Side chain choices in a nanobody against a bacterial DUF1844 protein

The target is a bacterial DUF1844 domain-containing protein, or possibly one domain of it.

Target sequence: MPEQTMFTEFLMGIASSAFIYLGLVEHPATGKRQVDLMAAKESIDMLSMLRDKTRGNLTSGEERFFEEILSDLRMQFVSMRKQ

Starting nanobody, numbered sequentially along the chain: EVQLVESGGGLVQPGGSLRLSCAASGFPLRYLRMSWVRQAPGKGLEWIGEIGLLGNINYNPSLKSLVTISRDNSKNTLYLQMNSLRAEDTATYYCTALIYFHLGGNTYREYWGQGTTVTVSS

Structure prediction before any mutation:
């Protein structure tokens, strides 16, 4: 796979863990929805760390993707926490 | 639940145009790697093209001049514009989506729509 595609797919893999533990996507091993806000936060925090460490080293498309996915995950996390 | 529903198929004259839609629900389409695939009667699956996570689009070279893939994230919908249709474009058209995971190794989950049928006939 092209290096650019590999990086974006890697990030989406981490983001998918957050989506799973926010209850938006079924867990691939069990086929069931499960909510685990601590696990979701860990995945979001990992993405935040990677965003910081990659600052200045991303294409504009990668920057937009990163910003959009972090914004969405943080919004969903806050929404779930208020429940 | 990620669900994909195609629409826009039907009967069309040779030389005509048609836009197919794939409505995604249960997950933002923005974060899916999506493809269009078709199956003509009595034939195997033929890949038409894909849109990646960065919005990059790749086409089957033999179909590139006939089709345009686009998406509208606000409507959570993927499109396939087909022009200058020929009898050989008669097929069931499917959209597919992949979600990447880092659970238990590098795995993906693949989703398929039920398909929409396009018939090109006089």
């Amino acid at each position: 796979m092209p290096e650019q595609t590999m990086f974006t797919e890697f990030l989406m893999g981490i983001a998918s863990s957050a989506f799973i533990y926010l209850g938006l996507v079924e867990h691939p091993a069990t086929g069931k929805r499960q909510v685990d806000l601590m696990a979701a936060k860990e995945s979001i925090d990992m993405l935040s760390m990677l965003r910081d460490k990659t600052r200045g080293n991303l294409t504009s498309g990668e920057e937009r993707f990163f910003e959009e996915i972090l914004s969405d995950l943080r919004m969903q996390f806050v929404s779930m926490r208020k429940q | 639940e990620v669900q994909l529903v195609e629409s826009g198929g039907g009967l069309v004259q040779p030389g005509g145009s048609l836009r197919l839609s794939c409505a995604a629900s249960g997950f933002p389409l923005r974060y899916l790697r999506m493809s269009w695939v078709r199956q003509a009667p009595g034939k195997g699956l033929e890949w038409i093209g894909e849109i990646g996570l960065l919005g990059n689009i790749n086409y089957n070279p033999s179909l590139k001049s006939l089709v345009t893939i686009s998406r509208d994230n606000s409507k959570n919908t993927l499109y396939l514009q087909m022009n200058s249709l020929r009898a050989e474009d008669t097929a069931t058209y499917y959209c597919t989506a992949l979600i990447y995971f880092h659970l238990g190794g590098n795995t993906y989950r693949e989703y398929w729509g039920q398909g929409t049928t396009v018939t090109v006939s006089s």

All structures here are computer models, and the effects on binding are predicted from them rather than measured.

Step 1 makes the binder swaps Y100->P + R109->M in CDR3. Y100 lies against target E9 and hydrogen bonds to it, while R109 forms a salt bridge with target E26. The pair is predicted to be beneficial and becomes the running best. P100 keeps a backbone hydrogen bond to target S16 and rests on E9 and M12, M109 meets target V25 and P28, and binder Y108 takes over the bond to E9. Added nonpolar contact probably helps, though neither swap can be credited alone.

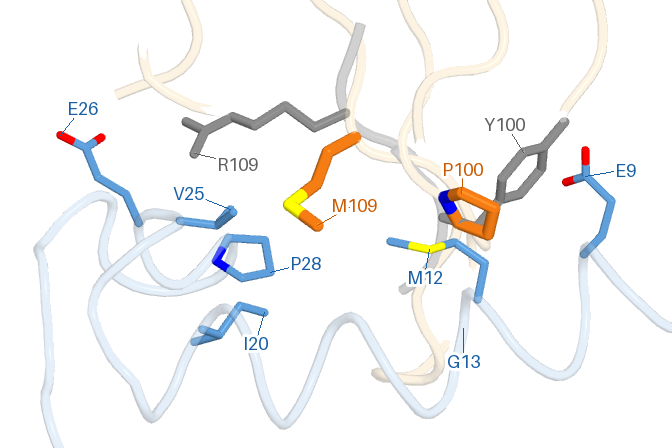
Y100->P + R109->M near target E9, M12, V25, E26 and P28, with old side chains gray, new ones orange and target residues blue. Throughout, dashed lines are the polar contacts of just the one model drawn; some don't hold up in repeat predictions, and the text doesn't count them.

Step 2 tries H102->F in CDR3. The histidine touches target F10, G13 and I14 and hydrogen bonds to the F10 backbone. The swap is predicted to be neutral and is not kept. Phenylalanine covers the same residues without that bond, suggesting that the bond is dispensable.

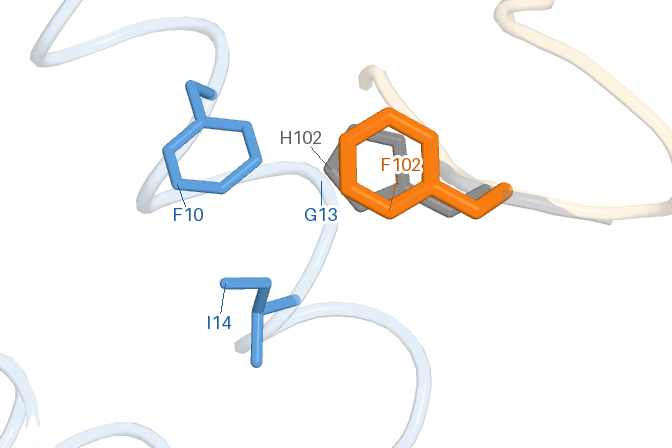
H102->F beside target F10, G13 and I14.

Step 3 combines R30->E + L54->N. R30 in CDR1 forms a salt bridge with target E68, and L54 in CDR2 lies against target Q4, T8 and G61. This is predicted to be deleterious. The new glutamate puts a negative charge near E68, and the asparagine only grazes the target. Repulsion, lost packing or both could be responsible.

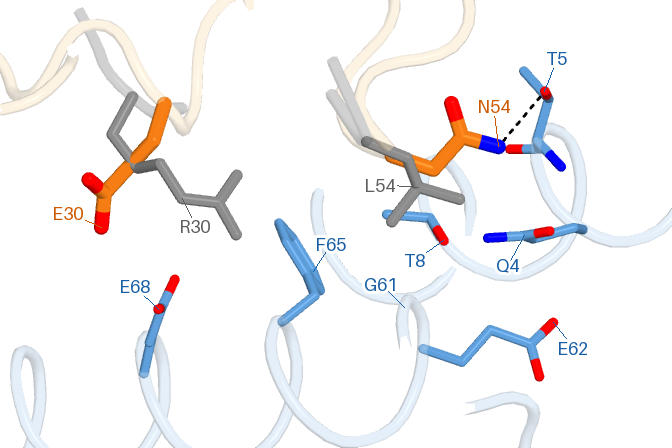
R30->E + L54->N with target Q4, T8, G61 and E68.

In step 4 the swap is Y31->V, in CDR1. The tyrosine nestles among target M12, F19, F65, I69 and D72, hydrogen bonding to D72 and the backbone of E68 and I69. Valine is predicted to be strongly deleterious. The binder can no longer be placed reliably, probably because a short side chain neither fills this largely hydrophobic site nor supplies its hydrogen bonds.

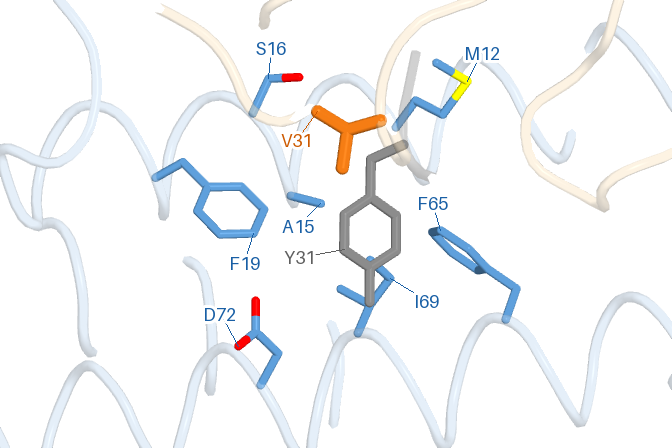
Y31->V among target M12, F19, F65, I69 and D72.

Step 5 makes F27->L + P100->Q. F27 in CDR1 covers target M12, F19 and V25, while P100 sits on target E9 and M12 and bonds to S16. Together the swaps are predicted to be strongly deleterious. With no dependable model of the complex, the cost cannot be traced to the lost aromatic ring or the lost rigidity of proline.

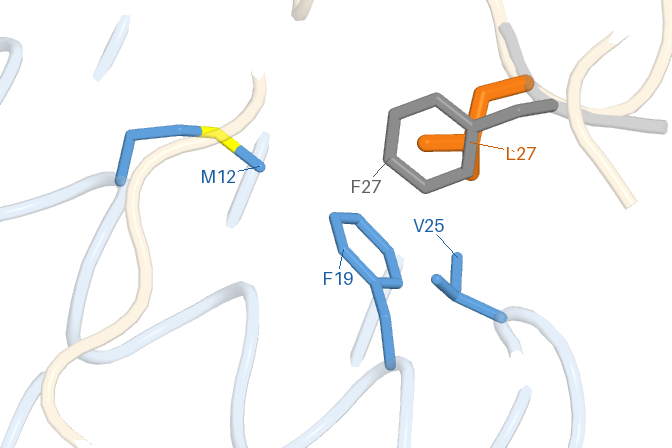
F27->L beside target M12, F19 and V25.

Step 6, R30->L + P100->N, replaces the arginine paired with target E68 and the proline on target E9 and M12. The change is predicted to be deleterious. Both new residues make only faint contact, and the salt bridge and the backbone bond to target S16 disappear. Binder Y31 also loses its bonds to the target backbone, so several losses may contribute.

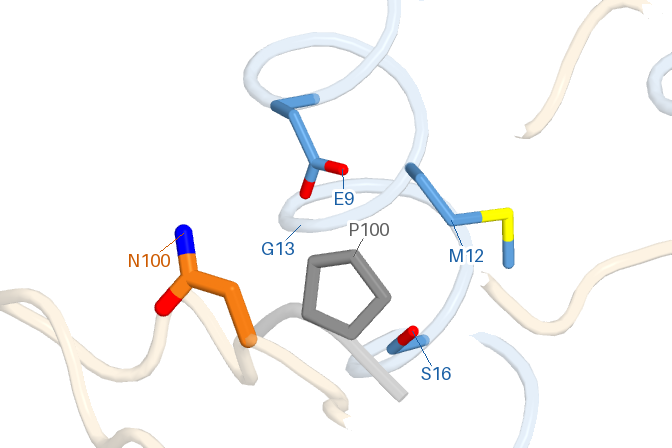
P100->N near target E9, M12, G13 and S16.

Step 7 tests I99->Y in CDR3, where isoleucine only brushes target M12, S16 and V25. Tyrosine is predicted to be deleterious. Yet it presses against those residues and I20, and hydrogen bonds to the S16 backbone. Binder Y31 loses its bond to target I69, hinting that the large ring shifts the fit, but the contacts give no clear explanation.

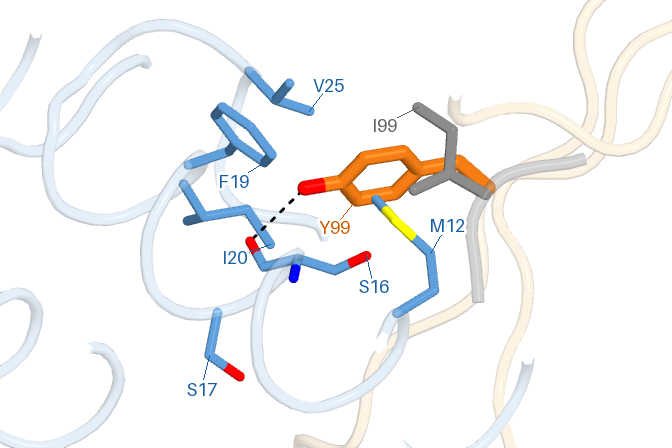
I99->Y with target M12, S16, I20 and V25.

Step 8 pairs Y31->M + L54->Q. Y31 occupies the site around target F19 and I69, and L54 touches target Q4, T8 and G61. This combination is predicted to be strongly deleterious, and no trustworthy binding arrangement emerges. Methionine lacks tyrosine's ring and hydroxyl, a likely cause, although the glutamine may add to the cost.

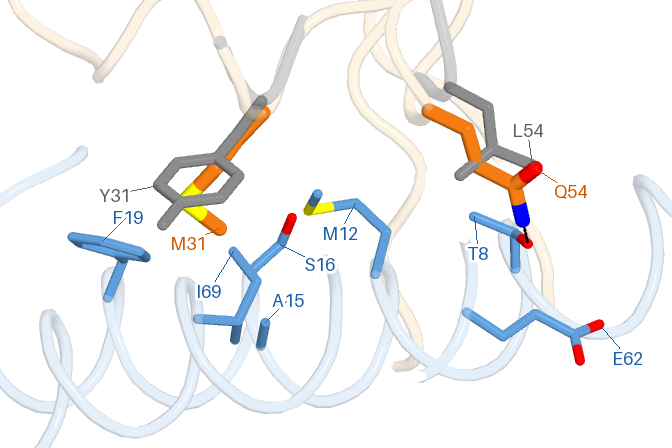
Y31->M + L54->Q with target T8, M12, F19, E62 and I69.

Step 9 makes N56->L at a CDR2 position that just reaches target T5. It is predicted to be neutral, so the running best stands. Leucine finds no lasting partner, as might be expected at the rim of an interface.

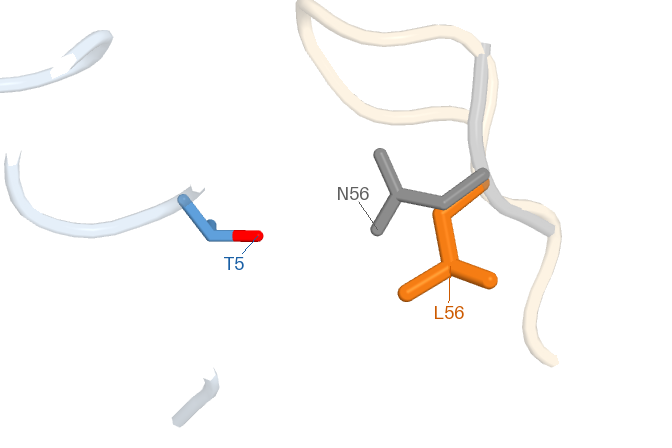
N56->L near target T5.

Step 10 changes CDR1 with Y31->I + R33->N. Y31 fills its hydrophobic site and bonds to target D72, whereas R33 only skims target E9 in the running best. The pair is predicted to be strongly deleterious and leaves the binder's position uncertain. Given step 4, losing the tyrosine may be explanation enough.

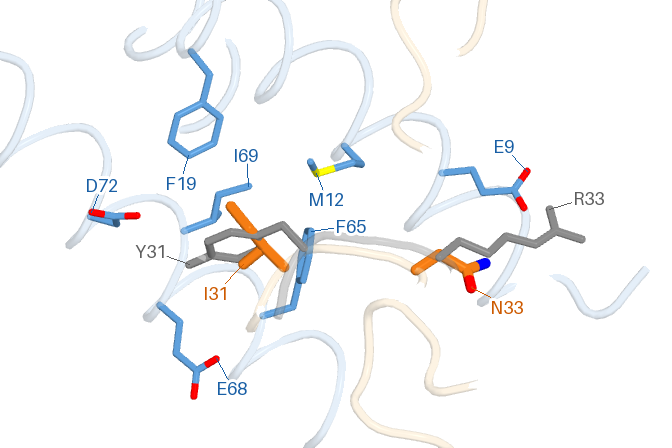
Y31->I + R33->N with target E9, M12, F19, F65 and D72.

Step 11 tries Y31->V + N56->Y, replacing the same tyrosine and the asparagine near target T5. These swaps are predicted to be strongly deleterious, with no reliable complex to inspect. The result resembles valine alone, so a tyrosine at binder position 56 apparently offers no rescue.

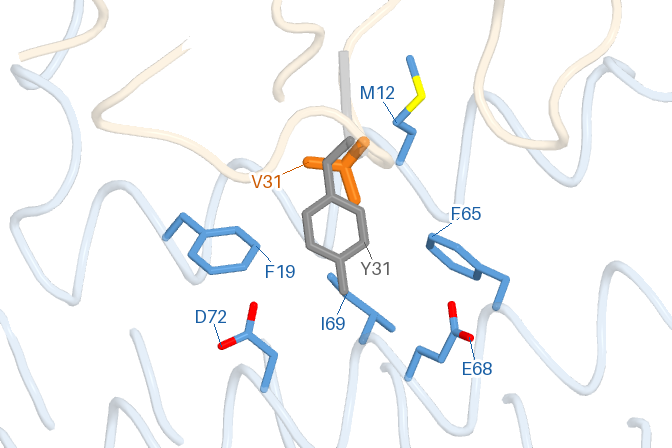
Y31->V beside target M12, F19, F65, E68, I69 and D72.

In step 12, Y111->F removes the hydroxyl from a CDR3 residue in glancing contact with target V25. The effect is predicted to be neutral, and Y111 stays. Phenylalanine makes no persistent contact, suggesting that this position contributes little to the interface.

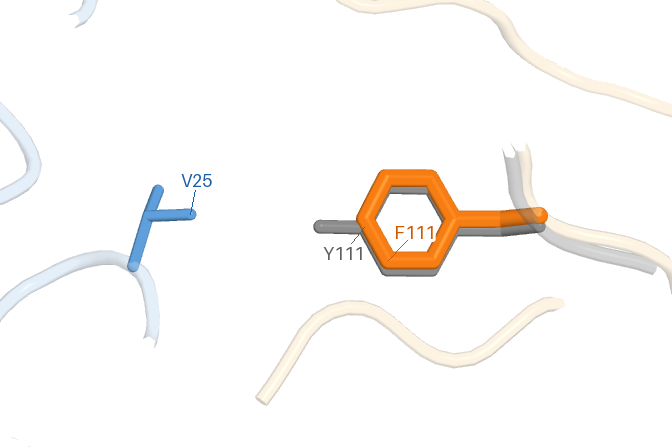
Y111->F near target V25.

Step 13 makes Y31->H + P100->I, exchanging the tyrosine beside target F19 and F65 and the proline on target E9 and M12. The pair is predicted to be deleterious. Histidine still touches target M12 and I69 and bonds to D72, but loses F19 and F65. Isoleucine keeps the backbone bond to target S16 but loses M12, and binder Y108 lets go of target E9. The penalty is milder than with valine at position 31, perhaps because a polar ring does part of tyrosine's job.

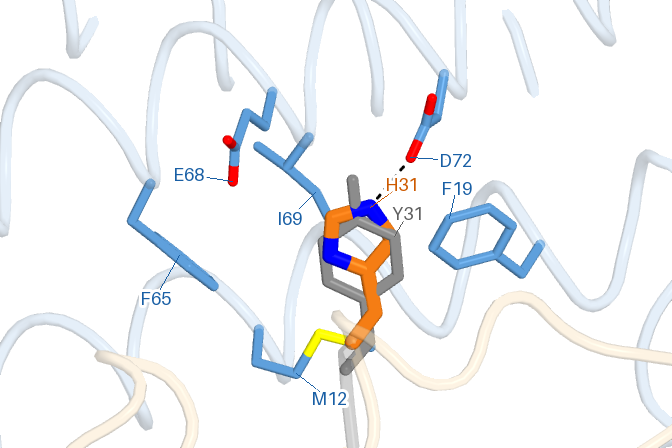
Y31->H among target M12, F19, F65, E68, I69 and D72.

Step 14 applies Y31->I alone, where tyrosine spans target M12, F19, F65, I69 and D72. Isoleucine is predicted to be strongly deleterious, and the modelled complex is unreliable. This swap could therefore account for step 10 by itself, and hydrophobicity alone seems insufficient here.

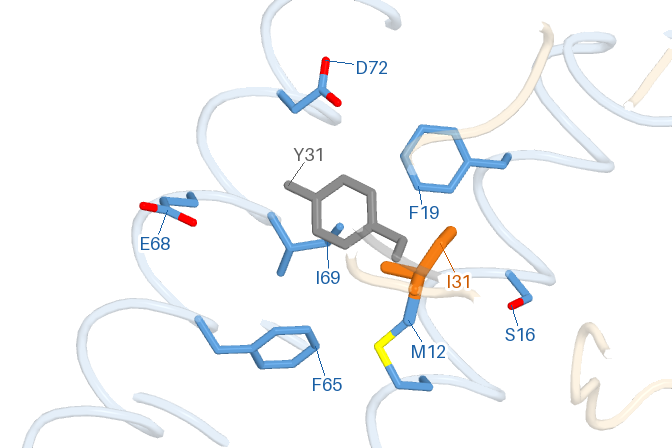
Y31->I among target M12, F19, F65, I69 and D72.

Step 15 combines N56->R + H102->Y. N56 lightly touches target T5, and H102 lies over target F10, G13 and I14. The result is predicted to be deleterious. Arginine merely brushes target P2, while the tyrosine holds only G13, now with a hydrogen bond between backbones. Since phenylalanine is tolerated, the added hydroxyl may fit poorly, though the arginine cannot be excluded.

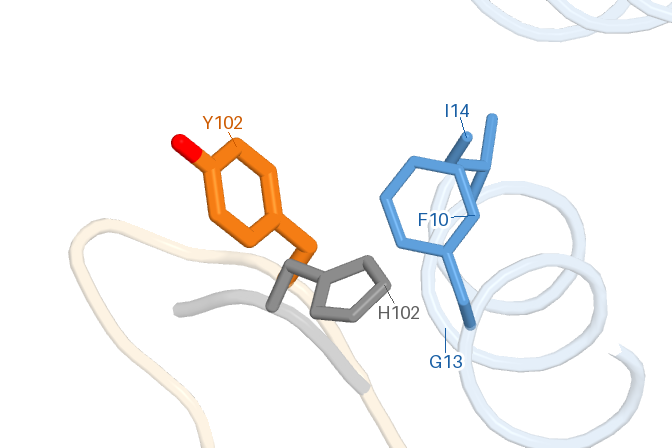
H102->Y beside target F10, G13 and I14.

Step 16 makes N56->L + F101->V. N56 sits near target T5, and F101 in CDR3 leans on target P28. This pair is predicted to be beneficial, and both swaps enter the running best. Leucine has no stable contact and valine only light ones, while binder M109 gains target I20 and binder H102 loses target I14 and its bond to F10. Step 9 points to valine as the likelier cause. A smaller residue may let the loop settle, but the contacts do not establish this.

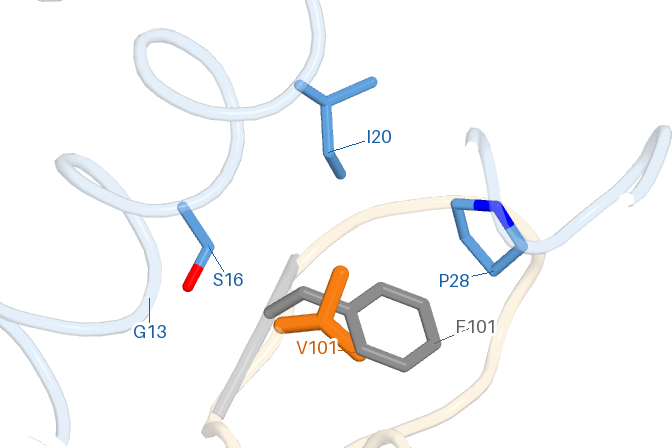
F101->V with target G13, S16, I20 and P28.

Step 17 tries E50->A + I99->L. E50 in CDR2 has no regular partner on the target, and I99 now grazes only target M12 and S16. The combination is predicted to be neutral and is set aside. Leucine fits against target M12, S16 and V25, while alanine stays out of contact. Binder F27 loses target M12 and binder M109 loses target I20, so the contacts show both gains and losses.

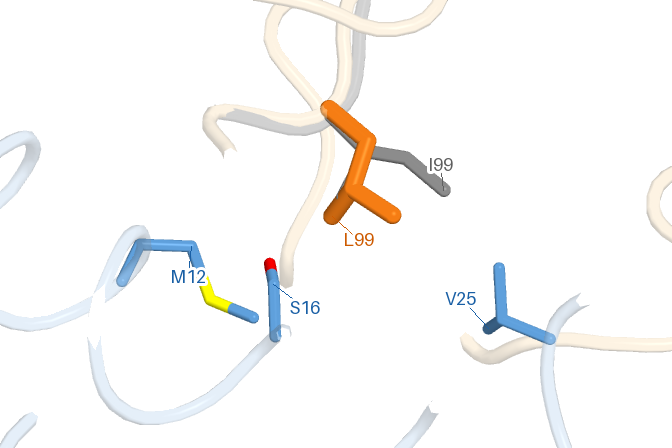
I99->L with target M12, S16 and V25.

Step 18 makes I99->L alone, replacing the isoleucine that skims target M12 and S16. The swap is predicted to be beneficial and joins the running best. Contacts change as in step 17. Leucine branches farther from the backbone, which may let it reach target M12, S16 and V25 without tyrosine's bulk. The comparison suggests that E50->A cancels this gain, for reasons the contacts do not show.

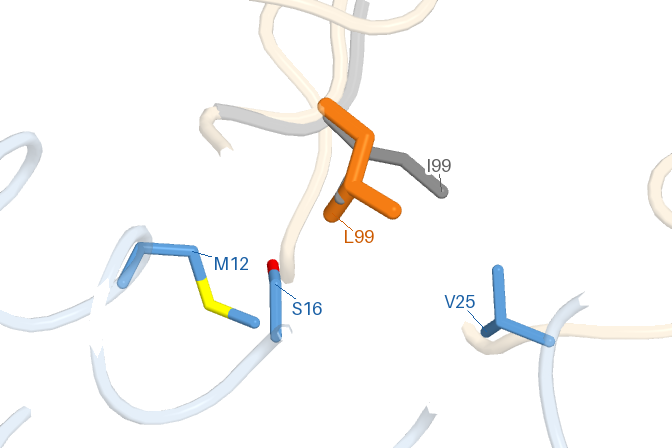
I99->L beside target M12, S16 and V25.

The best design overall carries N56->L + I99->L + Y100->P + F101->V + R109->M. It is predicted to be far better than the start, with moderate confidence in its modelled interface.

Final sequence: EVQLVESGGGLVQPGGSLRLSCAASGFPLRYLRMSWVRQAPGKGLEWIGEIGLLGLINYNPSLKSLVTISRDNSKNTLYLQMNSLRAEDTATYYCTALLPVHLGGNTYMEYWGQGTTVTVSS

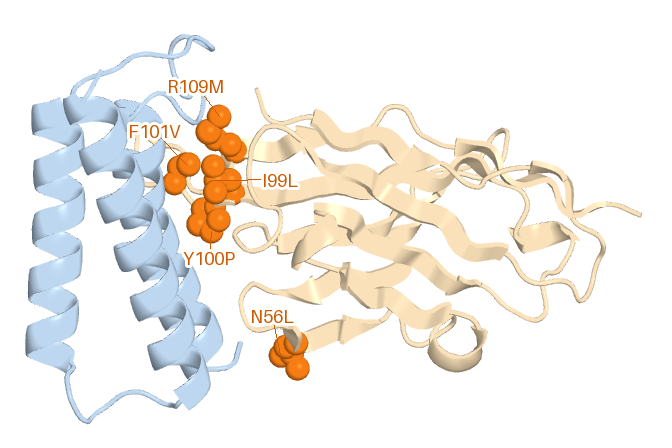
The whole final complex, with the target pale blue, the binder pale orange and side chains that differ from the start as orange spheres.

Against this target, the predictions most clearly favor tyrosine at binder position 31, its ring among target M12, F19, F65 and I69 and its hydroxyl available to D72. Around it, the favored design keeps nonpolar F27 on target F19 and V25, and L53 and L54 against target F65. Binder R30 and R33 supply positive charges for target E68 and E9 respectively.

In CDR3, the predictions favor moderately sized nonpolar residues: leucine at 99, proline at 100 together with methionine at 109, and probably valine at 101. Histidine or phenylalanine at 102 suits target F10 and G13. Binder L103 covers target I20, Y21 and P28, and binder Y108 hydrogen bonds to target E9. Binder positions 56 and 111 appear more forgiving.

The predictions disfavor aliphatic replacements for binder Y31 and tyrosine at 99, despite its added contacts. Less certainly, because the swaps come in pairs, they argue against replacing binder F27, R30, E50 or P100, making position 54 polar, or putting tyrosine at 102.